Reshaping a minibinder against a bacterial phosphoesterase

The surface covered by this 82-residue minibinder is a patch of loops, strands and short helical stretches on a bacterial phosphoesterase, possibly one domain of a larger protein. It is rich in arginine, with aromatic side chains and a few acids in between. All structures and outcomes here were computed, and none comes from a laboratory experiment.

The target sequence: MLNSRQQLSMFVPVQAAIELEQVRRIVDPVQSSLIPAHITLCREDELGDLPAIRSRLQSLHLPAISLSFAPAEIFYEHGLIMHCVAGEDAFLHLREFVLDSKDIRAQRPHLTLAHSRNPKAPNNSLEVAASLPTPLQLVFPSICLIEQSSNHPWRVLETYEFSDGA

The starting binder: MKLLPEEQKLLDKFIKKLKKEFPDYKVKLDVEGNKATYSVRAEAILEEGGKTKTVNLEALLDDLEAGQKFDEDAEIEKIKKR

Modelled complex:
């Protein structure tokens, strides 16, 4: 049994995610049942000083993150991923703020539609993922501290709103 | 729970590098899968004289999936300081 783990993620707002979630339910129903569409901001190994990170997030004054994504690509057998093509500088600045360092992992934002490790769904195909508008432009209004315990879906522990994310 | 071949290759490579950089430590890889969520927990465990250092390797696996680099040298430097 795996221990619990925590991450910082940015969820796609529900109204913007309608088509994206339809695709995700088809290409990776396992992952779709565990977590809504999101961008990982910081992984569990980056959250060593969580009290300090939470303190900085309480004083968050940055604007909402807007990212644009390229069409889906296949990776490793049946994985499907959308790589970011615009907005990376603001994403990097946000990571530097949260982690209070410029000496951090080089990380580009990405949107995973189907994970290679999960069983291949019957209708998992690049054609299904290609139905999404491209470039896919998304605005993320908040950062969430999330936790997964054992085999349960991820749950939101805390939400931090961007200054102008309405 | 079975790792993808490319995942196993990356973990094996990093473990070999850890053994080289920490020759006085007993180094092993601990991988634990969850069949319900298909998630994987991966740790390197370094032991010397009853002392244990644990290194989370899950970021390495996720970096492979996302096409991002795991900075092996930076992680090794963190381990040396602990």
């Amino acid at each position: 049994m795996l221990n619990s783990r925590q991450q910082l993620s940015m969820f796609v707002p529900v109204q913007a995610a309608i088509e994206l979630e339809q695709v995700r339910r088809i290409v990776d129903p396992v992952q779709s049942s565990l977590i809504p569409a999101h961008i990982t901001l910081c992984r569990e190994d980056e959250l060593g000083d969580l009290p300090a990170i939470r303190s900085r997030l309480q004083s968050l004054h940055l604007p909402a993150i807007s990212l644009s994504f390229a069409p889906a690509e296949i990776f490793y057998e049946h994985g499907l991923i959308m790589h970011c093509v615009a907005g990376e500088d603001a994403f990097l600045h946000l990571r530097e703020f949260v982690l209070d360092s410029k000496d951090i992992r080089a990380q580009r934002p990405h949107l995973t539609l189907a994970h290679s490790r999960n069983p291949k769904a019957p209708n998992n195909s690049l054609e299904v993922a290609a139905s999404l508008p491209t470039p896919l432009q998304l605005v993320f209004p908040s950062i969430c501290l999330i936790e997964q315990s054992s085999n349960h879906p991820w749950r939101v522990l805390e939400t931090y709103e961007f200054s102008d994310g309405a | 729970m079975k790792l993808l071949p490319e995942e196993q290759k990356l973990l094996d490579k990093f473990i070999k590098k850890l053994k080289k950089e920490f020759p006085d430590y007993k180094v092993k890889l601990d991988v634990e899968g969850n069949k319900a969520t298909y998630s994987v927990r991966a740790e390197a465990i370094l032991e010397e004289g009853g002392k244990t250092k644990t290194v989370n390797l899950e970021a390495l696996l996720d970096d492979l999936e996302a096409g991002q680099k795991f900075d092996e040298d930076a992680e090794i430097e963190k381990i040396k300081k602990r």

Below, target residues are always identified as such, and all others belong to the binder. At the start, the binder's second helix lay against target R43, F75, Y76 and H110. E7, in the first helix, formed a salt bridge with target R117, while Y38, on the second strand, rested against target V30, N118 and P119. Each round applied one or two substitutions to the working design, the best found up to that point, and was judged against it.

Round 1 combined E58K and Q68W, which were predicted to be damaging. E58, in the second helix, had sat near the like charge of target E44. Q68, in the following loop, had touched target Q107 and hydrogen bonded to the backbone of target R108. Tryptophan cannot readily copy glutamine's bonding, but the variant could not be placed reliably on the target, so the cause remained open. The starting design stayed.

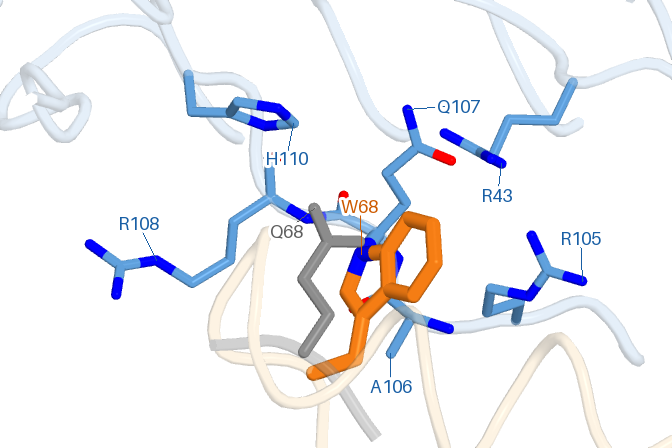
Q68W beside target Q107, R108 and H110, with the old side chain in gray, the new one in orange and target residues in blue. In every panel, a dashed line is a polar contact in that particular model; the discussion ignores those that don't recur across predictions.

In round 2, D62E and L64V were predicted to stabilize the complex. Both sit in the second helix. The longer E62 still lay against target R43, though without the aspartate's salt bridge, and the smaller V64 touched target F75 where leucine had touched target Y76. Nearby, E65 gained contact with target I81. The helix may have settled more comfortably, although neither substitution could be credited alone. Both entered the working design.

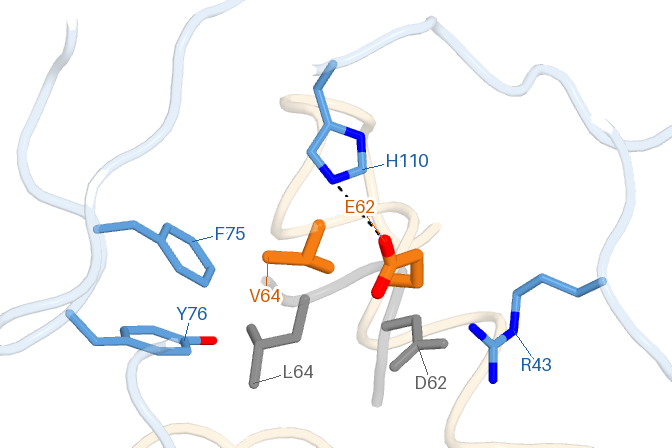
D62E and L64V with target R43, F75, Y76 and H110.

V31T and Q68Y, paired in round 3, were predicted to destabilize the complex. Position 31, on the first strand, had no lasting target contact with either side chain. Q68 had hydrogen bonded to the backbone of target A106 and R108, whereas tyrosine merely leaned on target A106. Losing those bonds was a plausible cost, and the pair was dropped.

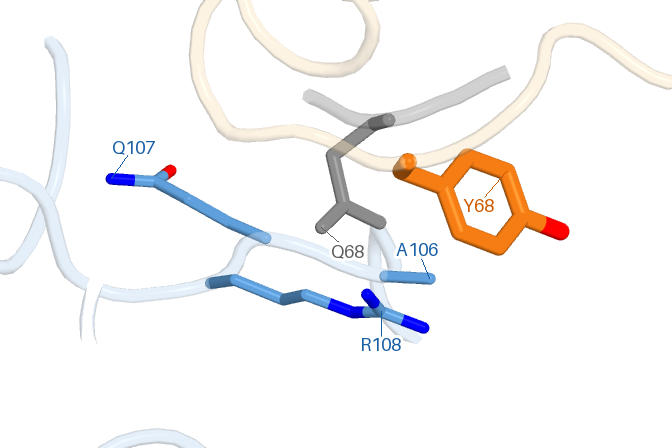
Q68Y next to target A106, Q107 and R108.

Round 4 brought E65D and K78R, a combination predicted to be advantageous. E65 had touched target F75 and I81 and hydrogen bonded to target T112; the shorter aspartate instead formed a salt bridge with target R117. In the third helix, K78 had only grazed target R105. Arginine lay against it, despite their like charges, and bridged to target D103, as K81 now did too. The new charge pairs probably outweighed the losses, which included a bridge from D63 to target R105. Both substitutions were carried forward.

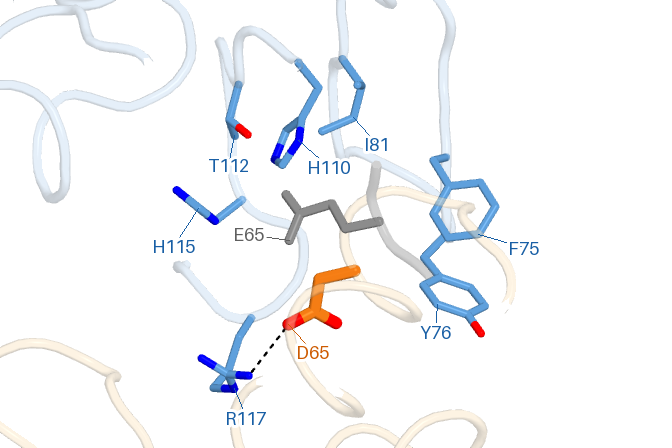
E65D among target F75, I81, T112 and R117.

Round 5 tested V31T alone, and it was predicted to be severely damaging. Again neither side chain held a contact with the target, although Y38 lost a backbone hydrogen bond to target R117. The contacts did not really explain so large an effect. A more polar residue might disturb the binder's own strand packing. Valine was retained.

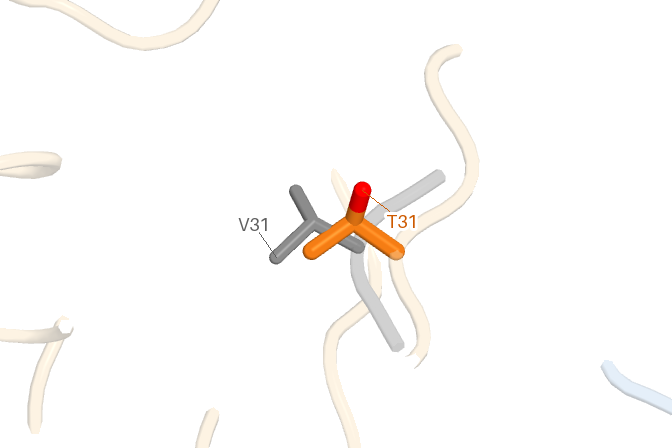
V31T, with no target residue near enough to be drawn.

For round 6 the substitutions were E7K and E62N, predicted to destabilize the complex greatly. E7 and E62 had formed salt bridges with target R117 and R43, respectively, and E62 had also touched target H110. No dependable bound arrangement emerged. Reversing one negative charge and removing another, both opposite arginines, was a likely cause, and the glutamates stayed.

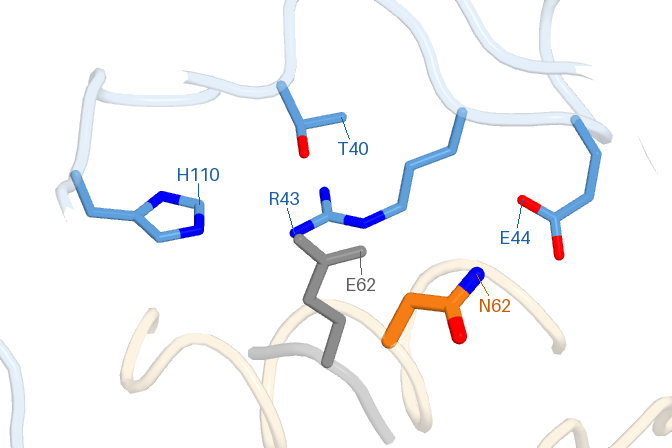
E62N near target R43, E44 and H110.

Round 7 tried R41V with R78K, and the pair was predicted to be highly damaging. R41, on the second strand, had lain against the like-charged target R5, while R78 had bridged to target D103. Lysine preserves the charge but lacks arginine's broad hydrogen-bonding end. With no trustworthy model of the complex, the blame could not be divided, and neither change was kept.

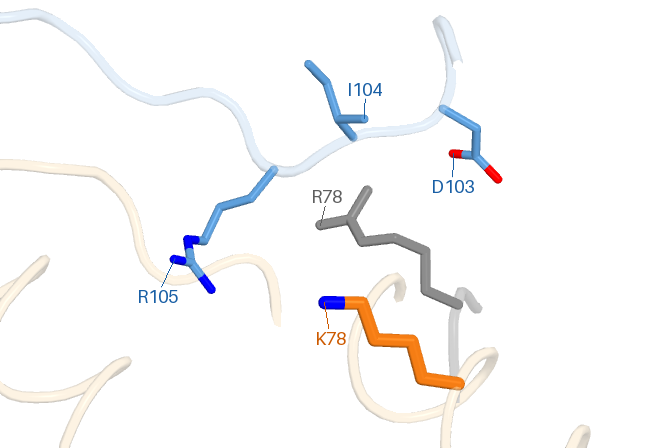
R78K alongside target D103, I104 and R105.

E58Q, the single substitution of round 8, was predicted to be advantageous. E58 had bridged to target R5 but also sat close to target E44. Neutral glutamine kept contact with target R5 without that repulsion. Meanwhile E62 took over the bridge and gained a backbone hydrogen bond to target R43, and N56 bonded to target E44. Removing an acid from a spot with mixed charges seemed to let its neighbors pair better. Q58 joined the working design.

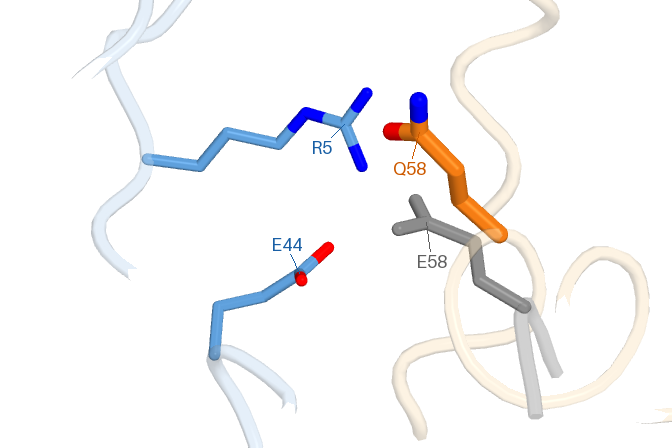
E58Q with target R5 and E44.

Round 9 introduced E6P and Q68Y, together predicted to be damaging. In the first helix, proline kept E6's contact with target Y76 and removed a negative charge near target E77. Tyrosine exchanged Q68's hydrogen bonds to target Q107, H110 and the R108 backbone for one to target H83. The bonds that N56 and E62 had just gained also disappeared. This thinner polar network may account for the result, and the working design stood.

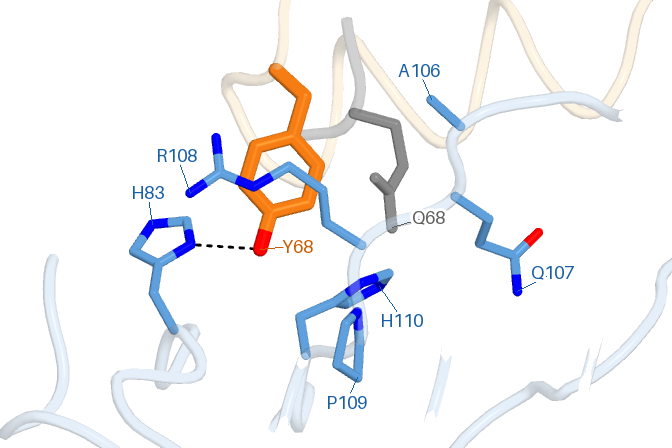
Q68Y amid target H83, Q107, R108 and H110.

In round 10, K2L with Q68Y was predicted to destabilize the complex sharply. Position 2, in the opening loop, only brushed target R117 as lysine or leucine. Y68 rested on target R108 with none of glutamine's hydrogen bonds, and N56 again lost its bond to target E44. The more obvious loss was at position 68. Both substitutions were discarded.

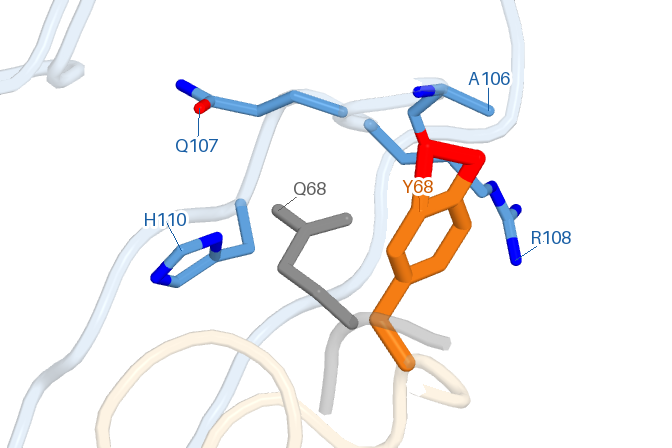
Q68Y by target A106, Q107, R108 and H110.

Round 11 took K2L by itself, and it was predicted to be tolerated, with about the same result as the working design. Leucine, like lysine, hardly reached target R117, and a few contacts elsewhere slipped, including that of M1 with the same arginine. This pointed to Q68Y as the main problem in round 10. With nothing gained, K2 remained.

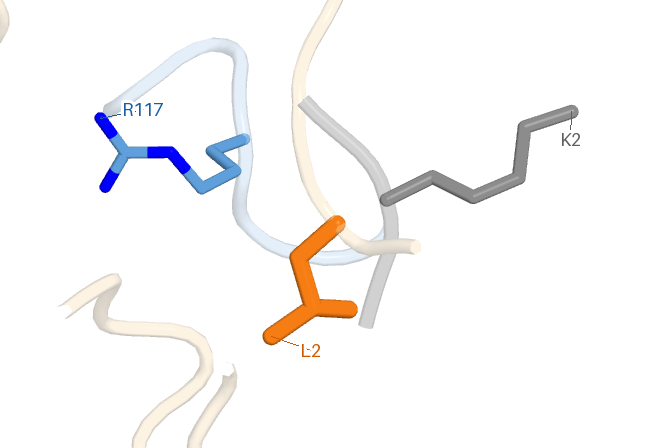
K2L and target R117.

K2L and E6P came together in round 12 and were predicted to be damaging. L2 now made a backbone hydrogen bond to target R117, and P6 touched target Y76 as glutamate had, but E62 and D63 each lost a contact with target R43. Since K2L alone was neutral, proline was the likelier cause, perhaps because its rigid backbone shifted the first helix. The pair was not adopted.

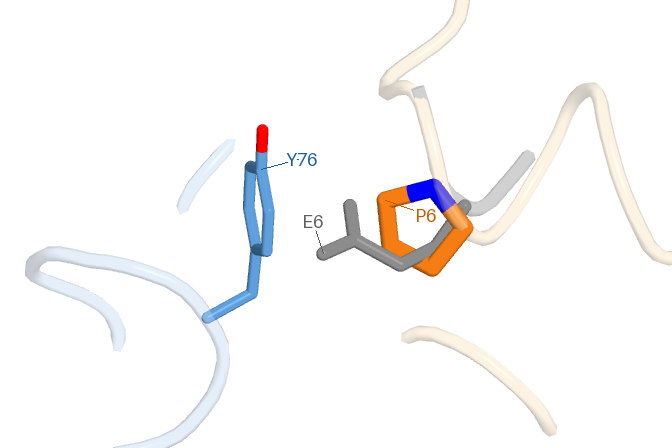
E6P against target Y76.

Round 13 paired E7R with E75Q, which were predicted to destabilize the complex strongly. R7 lay on target Y76 in place of E7's salt bridge to target R117. In the third helix, E75 had bridged to target R105, which glutamine scarcely reached. As in round 6, two acids facing arginines had been removed at once, a likely reason for the decline. Both glutamates were kept.

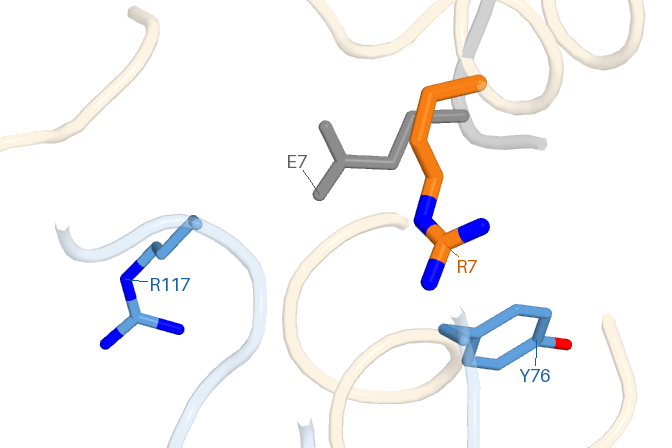
E7R with target Y76 and R117.

A66N and R78Y, in round 14, were predicted to be very damaging. A66, in the second helix, had nestled against target H110, and asparagine added hydrogen bonds to that histidine and to target T112. Y78 lay on target R105 but could not replace the salt bridge to target D103. N56 and E62 also lost hydrogen bonds. The new bonds apparently failed to offset the losses, and the working design was unchanged.

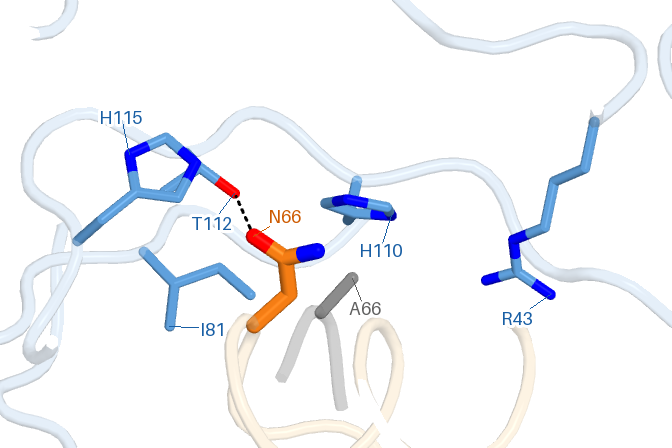
A66N near target I81, H110 and T112.

Round 15 made Y38N and R78V, and these were predicted to destabilize the complex severely. The broad ring of Y38 had covered target V30, N118 and P119, whereas the small, polar asparagine only skimmed that area. V78 had no persistent target contact, so the bridge to target D103 went as well. Either loss could have been costly, and neither substitution was retained.

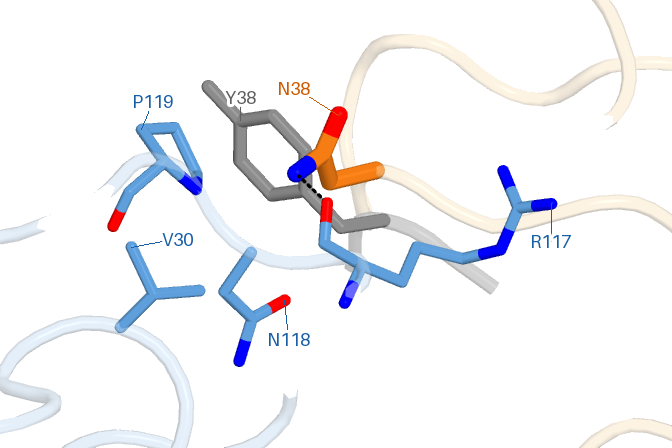
Y38N facing target V30, R117, N118 and P119.

In round 16, D63Q and E75W were predicted to be heavily damaging. D63, in the second helix, had bridged to target R43 and hydrogen bonded to target Q107, while glutamine held neither. Tryptophan made only glancing contact with target D45 and R105, in place of E75's bridge to the latter. Once more, lost pairings between acid and arginine offered the simplest explanation, and the variant was set aside.

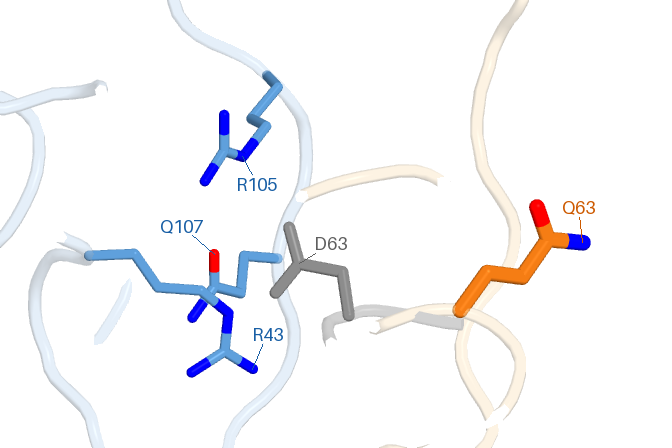
D63Q with target R43, R105 and Q107.

The best design overall was therefore the one from round 8, carrying E58Q, D62E, L64V, E65D and K78R. It was predicted to bind far better than the starting design, with a confidently modelled interface.

The final binder: MKLLPEEQKLLDKFIKKLKKEFPDYKVKLDVEGNKATYSVRAEAILEEGGKTKTVNLQALLEDVDAGQKFDEDAEIERIKKR

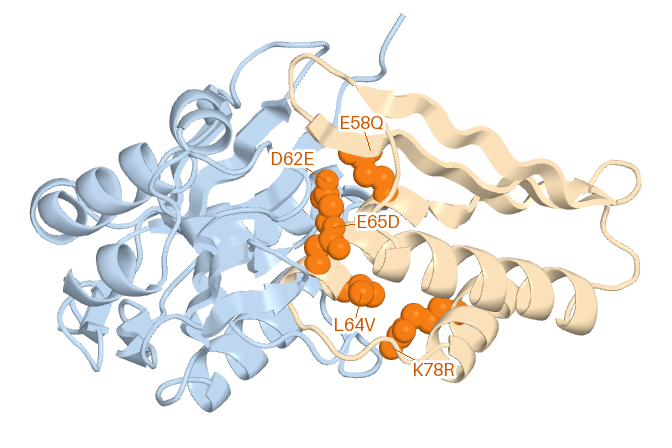
The whole final complex, with the target in pale blue, the binder in pale orange and side chains that differ from the start as orange spheres.

Against this target, the predictions favor acids placed opposite its arginines: E7 and D65 at target R117, E62 at target R5 and R43, D63 at target R43, and E75 at target R105. Near the target's own acids the preference shifts, to neutral Q58 and N56 by target E44, and to positive R78 and K81 at target D103. Glutamine suits position 68, where it bonds to target Q107, R108 and H110. The favored packing comes from aromatic Y38 over target V30 and P119, and from compact V64 and A66 against target Y76 and H110.

The predictions argue against removing the acids that face arginines, replacing R78 or Y38, or putting an aromatic at 68 or proline at 6. Most of that evidence came from paired substitutions, so individual contributions remain uncertain. Position 2 can accept leucine, but valine is favored over threonine at 31, even though that position makes no steady contact with the target.